How does a binder cover a greasy helix while also satisfying the polar groups on the strands beside it? This site on a DUF1381 domain-containing protein from Staphylococcus presents both, with leucines and methionines next to amides and charged side chains.

Target sequence: MAKEVIGRNERVILVQVNTKTGDERALYKDDYGGGFQPTTNVAAATDFETKEKADKLAEMLNMLYSMTGNVFKAHSVSEVVERKFLDKELTDNVEKENETTERDTNS

Starting nanobody (VHH) sequence: QLQLVESGGGLVQAGGSLRLSCTASGSTYGMGWFRQGPGKEREFVAVIAVSSGDTYYVDSVKGRFTISRDNAKNTLYLQMNSLKSEDTAVYYCAAARYRGGESYFYWGKGTRVTVSS

Predicted starting complex, target first:
């Protein structure tokens, strides 16, 4: 697999928020027990690929939370992670864009 | 870990009845039923709050379906009466468990209900 680490990766995950405490947890699919479970390990979160797929599950979860009077809310969340070799010169940050505040230099 | 085991699905003629069951391996604060018909998205059917016993149903099943729970057995039921062909779906039991300020969500593998006309 050529680009498993370096570069820019995007995914869509779900985040459970406890609206009473503000605590946030990513949700991951438990392949053995079924279902979706909270974790602080964001890397373990299930990648839903699109907002539409994530929102389908979020809607189902939020229906259950709201009908049972529980304090949780599930949100679809965009995650962008960019990794670069530190021993490479950045020649152009594709600044495109737009992320002017985040792309201050990195050498 | 919480396991949910559904049973009670099958083939039934329109106008008939079925009772679905779902046994949870541990405690929950809410349980419910969802269903997914052929070529359709999964949809909410009914939910019960464990502590209050409050129930809620999607409009299309009100008056025909009854959700209930045997707290001693951790078993959820869905009594489905006056079944229609549009009720054909895989029915999934779902449950939420509260633990340490977090909510854990589970659903089972589903049980198939086919309503023939």
């Amino acid at each position: 697999m050529a680009k498993e680490v370096i570069g820019r990766n995007e995914r869509v995950i779900l985040v459970q928020v406890n609206t009473k405490t503000g605590d946030e947890r990513a949700l991951y699919k438990d392949d053995y027990g079924g279902g979706f479970q909270p974790t602080t390990n964001v890397a373990a979160a299930t990648d839903f690929e699109t907002k539409e797929k994530a929102d389908k599950l979020a809607e189902m979860l939020n229906m259950l939370y709201s009908m049972t009077g529980n304090v949780f809310k599930a949100h679809s969340v965009s995650e962008v992670v960019e990794r670069k070799f530190l021993d490479k010169e950045l020649t152009d940050n594709v600044e495109k864009e737009n992320e002017t505040t985040e792309r201050d230099t990195n050498s | 870990q919480l396991q949910l085991v559904e049973s009670g699905g099958g083939l039934v003629q329109a106008g008939g009845s079925l009772r679905l069951s779902c046994t949870a391996s541990g405690s929950t604060y809410g349980m419910g039923w969802f269903r997914q018909g052929p070529g359709k998205e999964r949809e909410f059917v009914a939910v019960i709050a464990v502590s209050s016993g409050d129930t809620y149903y999607v409009d299309s099943v009100k008056g025909r379906f009854t959700i209930s729970r045997d707290n001693a057995k951790n078993t959820l039921y869905l009594q489905m009466n006056s079944l229609k062909s549009e009720d054909t779906a895989v029915y999934y039991c779902a449950a939420a468990r509260y633990r340490g300020g977090e909510s854990y969500f589970y659903w089972g593998k589903g049980t198939r209900v086919t309503v023939s006309s």

All structures and effects on binding here are computational predictions, not measurements. Numbering is sequential along each chain, not by an antibody scheme. Residues belong to the nanobody unless assigned to the target. Each candidate is built on the running best, and its replacements carry forward only where stated.

## Candidate 1

Problem: How does the E102S/Y104D/F105A variant bind compared with the starting design?

Solution: Far more weakly, by prediction. No reliable pose emerges. The replacements remove E102's salt bridge to target R25, Y104's ring from target Q37 and P38, and F105's ring from target L61 and L64, plausibly too much at once.

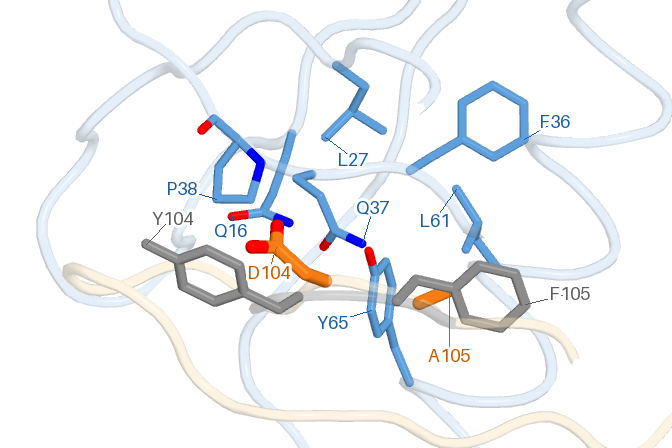
F105A and Y104D are overlaid on the earlier pose near target Q37, P38 and L61, with old side chains gray, new ones orange and target residues blue. Throughout, dashed lines are the polar contacts of just the one model drawn; some don't hold up in repeat predictions, and the text doesn't count them.

## Candidate 2

Problem: Does Y56S/Y104W/Y106M improve or worsen binding?

Solution: It worsens predicted binding. S56 and W104 keep their predecessors' partners, but M106 only grazes target Q37, where Y106 rests, and G101's backbone loses its hydrogen bond to target N18. The loop may sit less snugly.

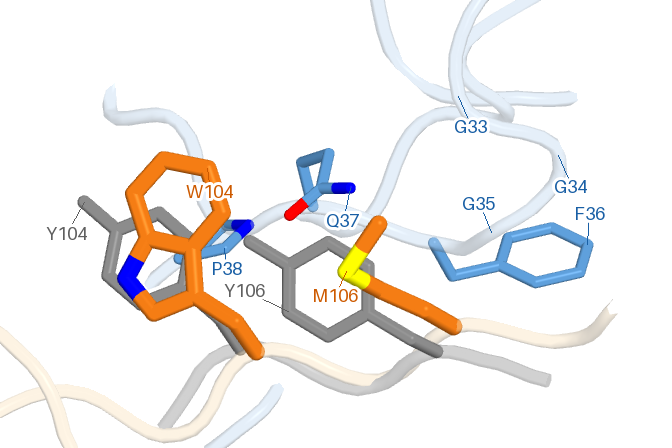
Y104W and Y106M appear beside target G33 through P38.

## Candidate 3

Problem: Is the interaction likely to be reinforced by Y29P/G101A/Y104L?

Solution: No, it is predicted to be undermined. P29 gives up target N70, A101 lacks the hydrogen bond to target N18, and L104 reaches target P38 but not Q37. New contacts from Y98 apparently cannot compensate.

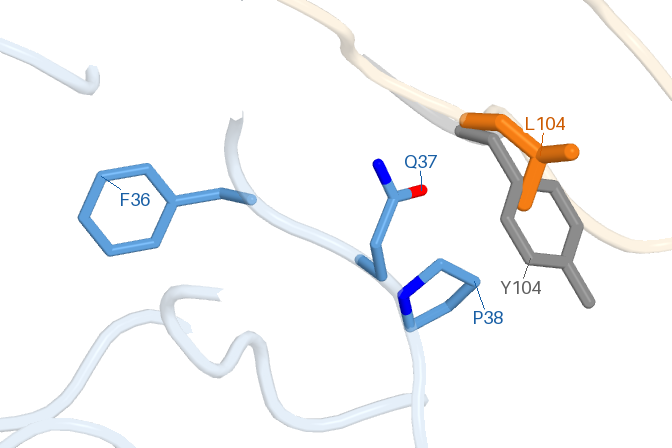
Y104L is shown with target F36, Q37 and P38.

## Candidate 4

Problem: How does V47Y/E102Q/F105N compare with the running best?

Solution: It is expected to bind about equally well. Q102 forfeits the salt bridge and N105 the leucine contacts, while Y47 adds a hydrogen bond to the backbone of target M67. Gains and losses may cancel.

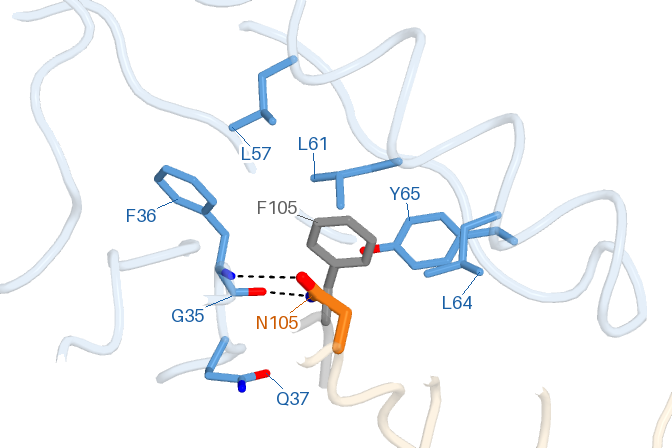
F105N lies among target F36, Q37, L61 and L64.

## Candidate 5

Problem: Can you tell whether Y29M/A49Y/E102Y/F105Y helps or harms binding?

Solution: It harms predicted binding severely. The nanobody cannot be placed with confidence, so its new contacts are unknown. Tyrosine might crowd the space A49 occupies against target T68, or bring an unwelcome hydroxyl to the target leucines near F105.

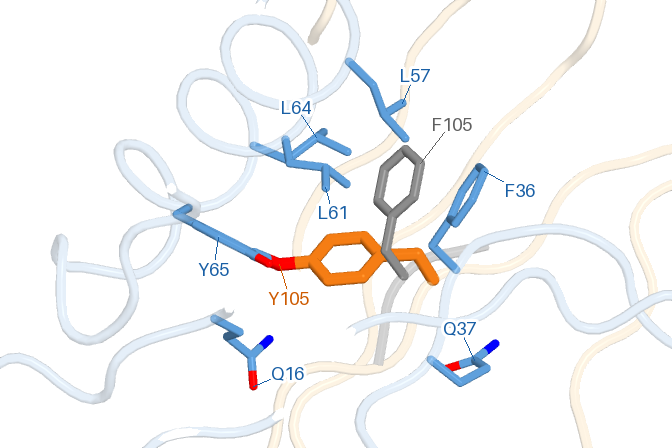
F105Y is drawn with target F36, L61, L64 and Y65.

## Candidate 6

Problem: Is Y29T/Y56F/F105L likely to strengthen the interaction?

Solution: No, the modelled interaction weakens. T29 loses target N70, F56 shifts from target M67 to M63, and L105 keeps its backbone hydrogen bonds but leaves target L64. Reduced coverage by the smaller side chains could be responsible.

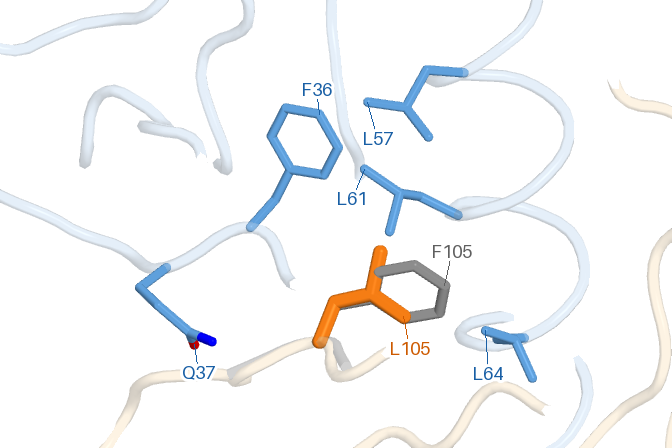
F105L sits near target F36, L61 and L64.

## Candidate 7

Problem: How does the A49N/Y56F variant bind relative to the running best?

Solution: More tightly, by prediction, and both replacements carry forward. N49 keeps alanine's contact with target T68 and adds a hydrogen bond to the backbone of target M67. F56 touches target M63 as well as M67. An amide for exposed backbone and a nonpolar ring for methionines both make sense, though neither is tested alone.

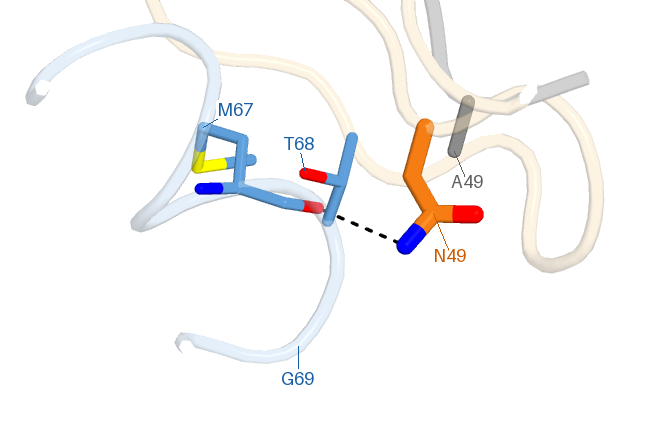
A49N appears with target M67, T68 and G69.

## Candidate 8

Problem: Can you tell me whether N49S/F56Y/S103A/F105G improves or worsens binding to the target?

Solution: It worsens computed binding. S49 and Y56 surrender the contacts just gained, while A103 keeps serine's. G105 retains its backbone hydrogen bonds but has no side chain for target L61 and L64, which probably adds to the cost.

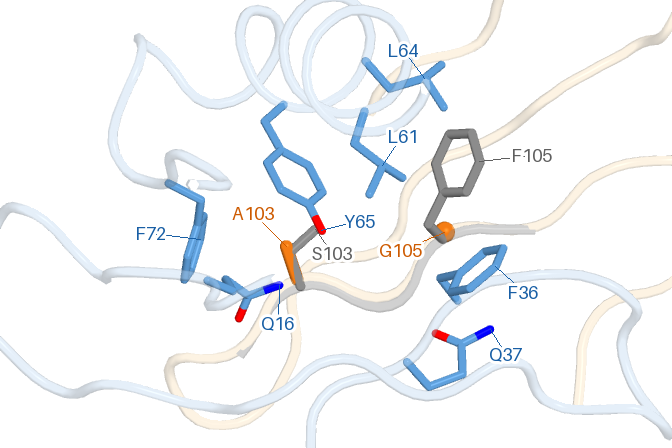
F105G and S103A are shown with target Q16, F36, L61 and F72.

## Candidate 9

Problem: Should we expect V47I/G101D/E102R to reinforce the interaction?

Solution: No, it is predicted to be badly undermined. I47 adds contact with target M63, but D101 brings negative charge near target D23, and R102 faces positive target R25, formerly a salt-bridge partner. Repulsion is the likely explanation.

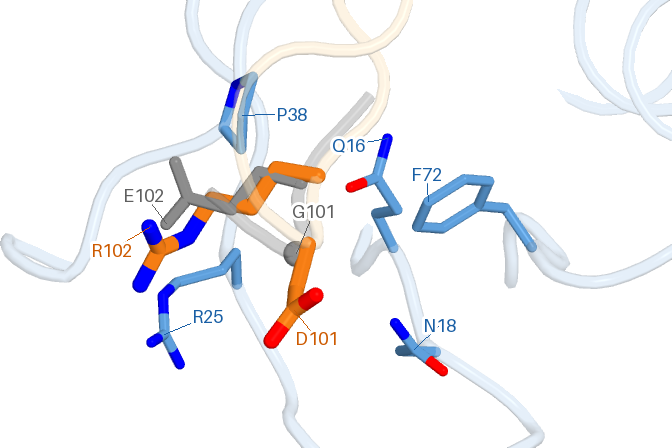
E102R and G101D lie near target N18, R25 and P38.

## Candidate 10

Problem: How well does Y104L/F105Y bind next to the running best?

Solution: Much more weakly, in the model, and without a trustworthy pose. Both replacements occur in earlier losing candidates. Removing the ring over target Q37 and P38, adding a hydroxyl near the target's leucines, or both could matter.

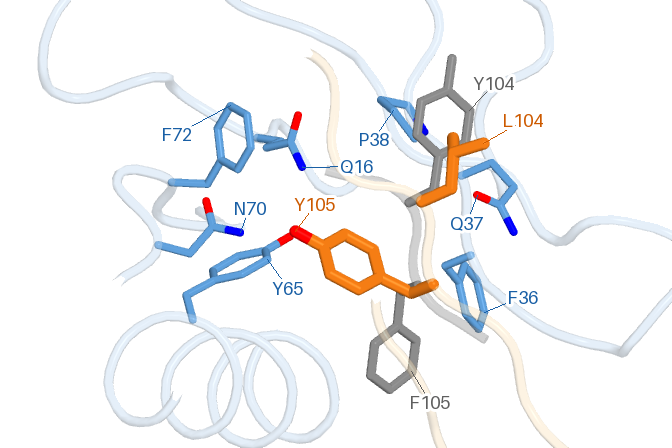
F105Y and Y104L appear with target F36, Q37, P38 and Y65.

## Candidate 11

Problem: Does G32M/V47M/E102L improve or worsen binding?

Solution: It improves predicted binding and becomes the running best. M32 settles against target L64, which glycine hardly reaches, and M47 keeps valine's partners. L102 still lies against target R25 and P38, without the salt bridge. Extra nonpolar burial may outweigh that loss.

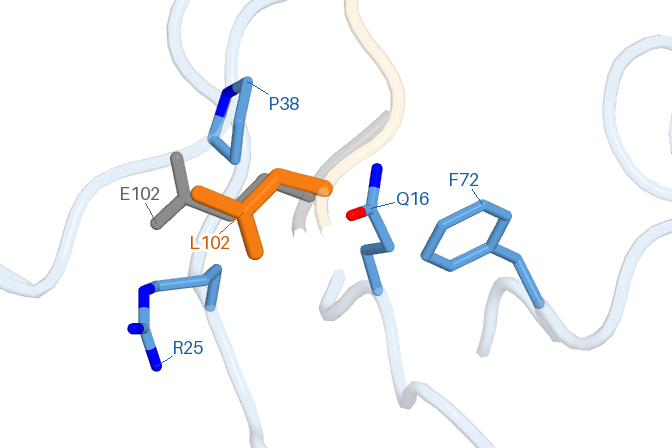
E102L is drawn beside target R25 and P38.

## Candidate 12

Problem: Is the interaction likely to gain from S103E/Y104D?

Solution: No, a large loss is predicted, with no dependable pose. Carboxylates replace a small serine beside target F72 and a ring on target P38. Stripping water from those charges would probably be costly.

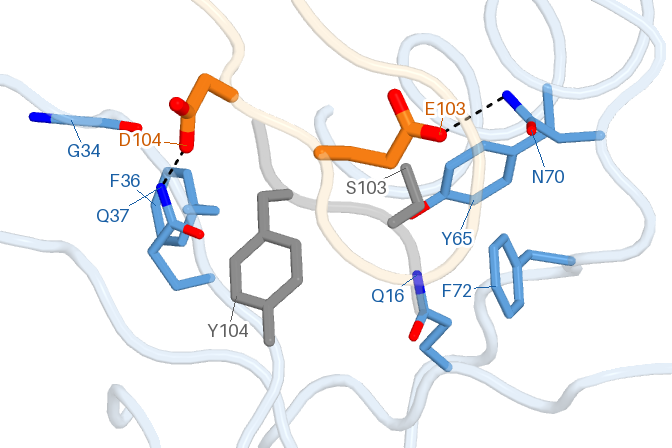
S103E and Y104D sit near target Q16, Q37 and F72.

## Candidate 13

Problem: How does N49D/F56I/Y98K/F105E bind compared with the running best?

Solution: Far more weakly, as modelled, and its placement is uncertain. The rings that meet target M67, F72 and L61 all disappear while new charges arrive, a trade that seems ill suited to nonpolar partners.

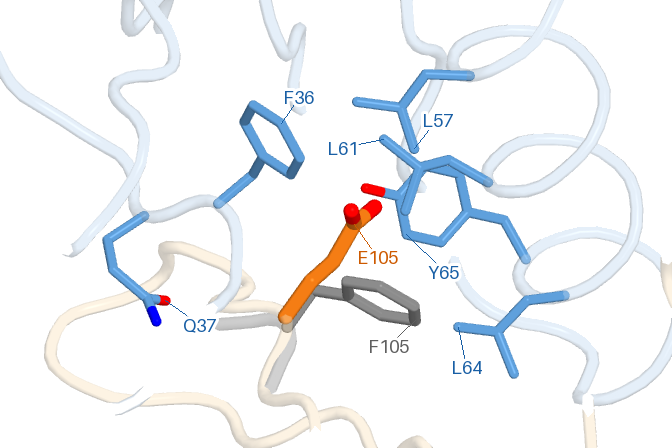
F105E is overlaid on the earlier pose near target F36, L61 and L64.

## Candidate 14

Problem: Can you tell whether Y29D/M47V/S103E helps or hurts?

Solution: It hurts predicted binding. D29 keeps target T68 but loses target L64 and N70, and G101's hydrogen bond to target N18 disappears. V47 adds target M63 and E103 hydrogen-bonds to target T68, seemingly too little in return.

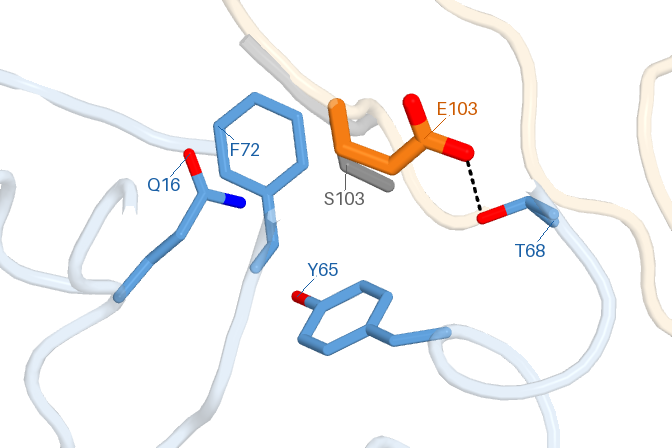
S103E is shown with target Q16, Y65, T68 and F72.

## Candidate 15

Problem: Is Y29Q/N49Q/F56W/F105Q likely to reinforce the interaction?

Solution: No, the computed interaction is much weaker. Q29 loses target L64 and N70, Q49 leaves target T68, and W56 merely brushes target M67. Q105 preserves the backbone hydrogen bonds but sets an amide among leucines. Poorer nonpolar packing is a plausible cause.

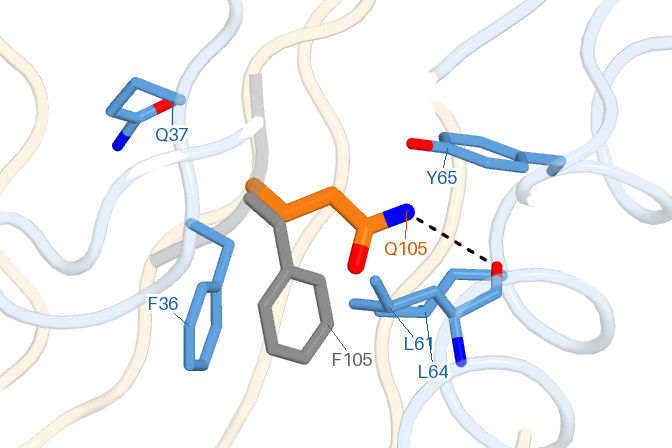
F105Q lies among target F36, L61, L64 and Y65.

## Candidate 16

Problem: How does the M47V/Y98R/G101H/L102E variant compare with the running best?

Solution: It is predicted to bind more tightly, and all four replacements carry forward. R98 stays against target F72 and adds a hydrogen bond to target N70. H101 keeps the backbone bond to target N18, touches target T21 and hydrogen-bonds to target D23. E102 restores the salt bridge, while V47 holds target M67 but releases L64. Better polar pairing may explain the joint gain.

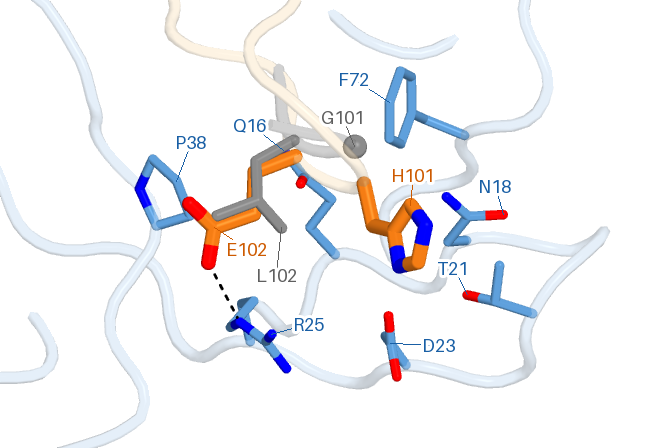
L102E and G101H appear with target N18, T21, D23 and R25.

## Candidate 17

Problem: Does Y29G/G30D improve or worsen binding?

Solution: It greatly worsens predicted binding. G29 abandons tyrosine's contacts with target L64, T68 and N70, and R98 loses its hydrogen bond. D30 presses against target M67 and T68 where glycine makes little contact, possibly burying a charge.

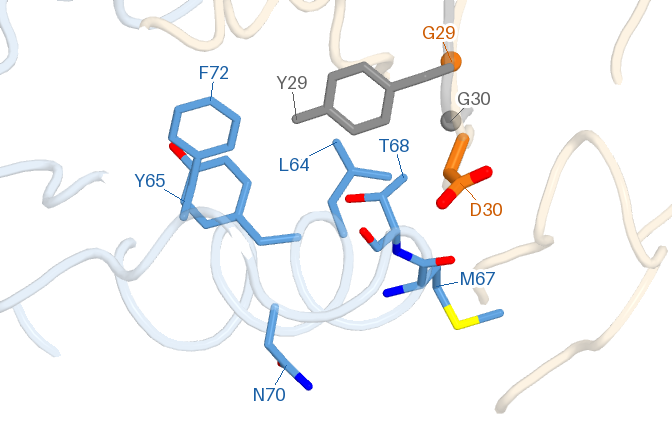
Y29G and G30D are drawn near target L64, M67, T68 and N70.

## What the target asks of a binder

The overall best is candidate 16, which differs from the start by G32M/A49N/Y56F/Y98R/G101H. Its predicted binding is far stronger, and its interface is modelled with confidence.

Final sequence: QLQLVESGGGLVQAGGSLRLSCTASGSTYGMMWFRQGPGKEREFVAVINVSSGDTFYVDSVKGRFTISRDNAKNTLYLQMNSLKSEDTAVYYCAAARRRGHESYFYWGKGTRVTVSS

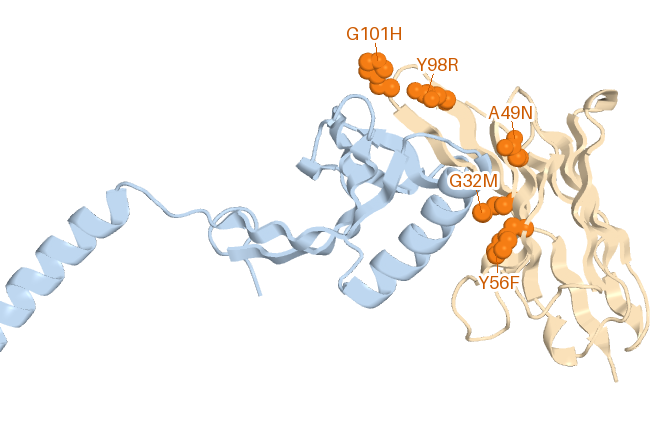
The whole final complex shows the target in pale blue, the binder in pale orange and side chains that differ from the start as orange spheres.

Over the target's helix, the predictions favor nonpolar cover from Y29, M32, F34, F44, V47, F56 and F105, with N49 offering an amide to the backbone of target M67. Toward the strands, they favor matched polar partners: R98 with target N70, H101 with target D23, and E102 with target R25, although leucine at 102 also appears in an improved design. They prefer a small residue at 103 and tyrosine at 104, while F105's backbone pairs with target F36.

The predictions disfavor like charges facing target D23 and R25, acids at 103 and 104, and giving up Y29 or Y104. No candidate replacing F105 improves, though one with asparagine holds level. Because replacements always arrive in groups, each single-position preference remains an inference.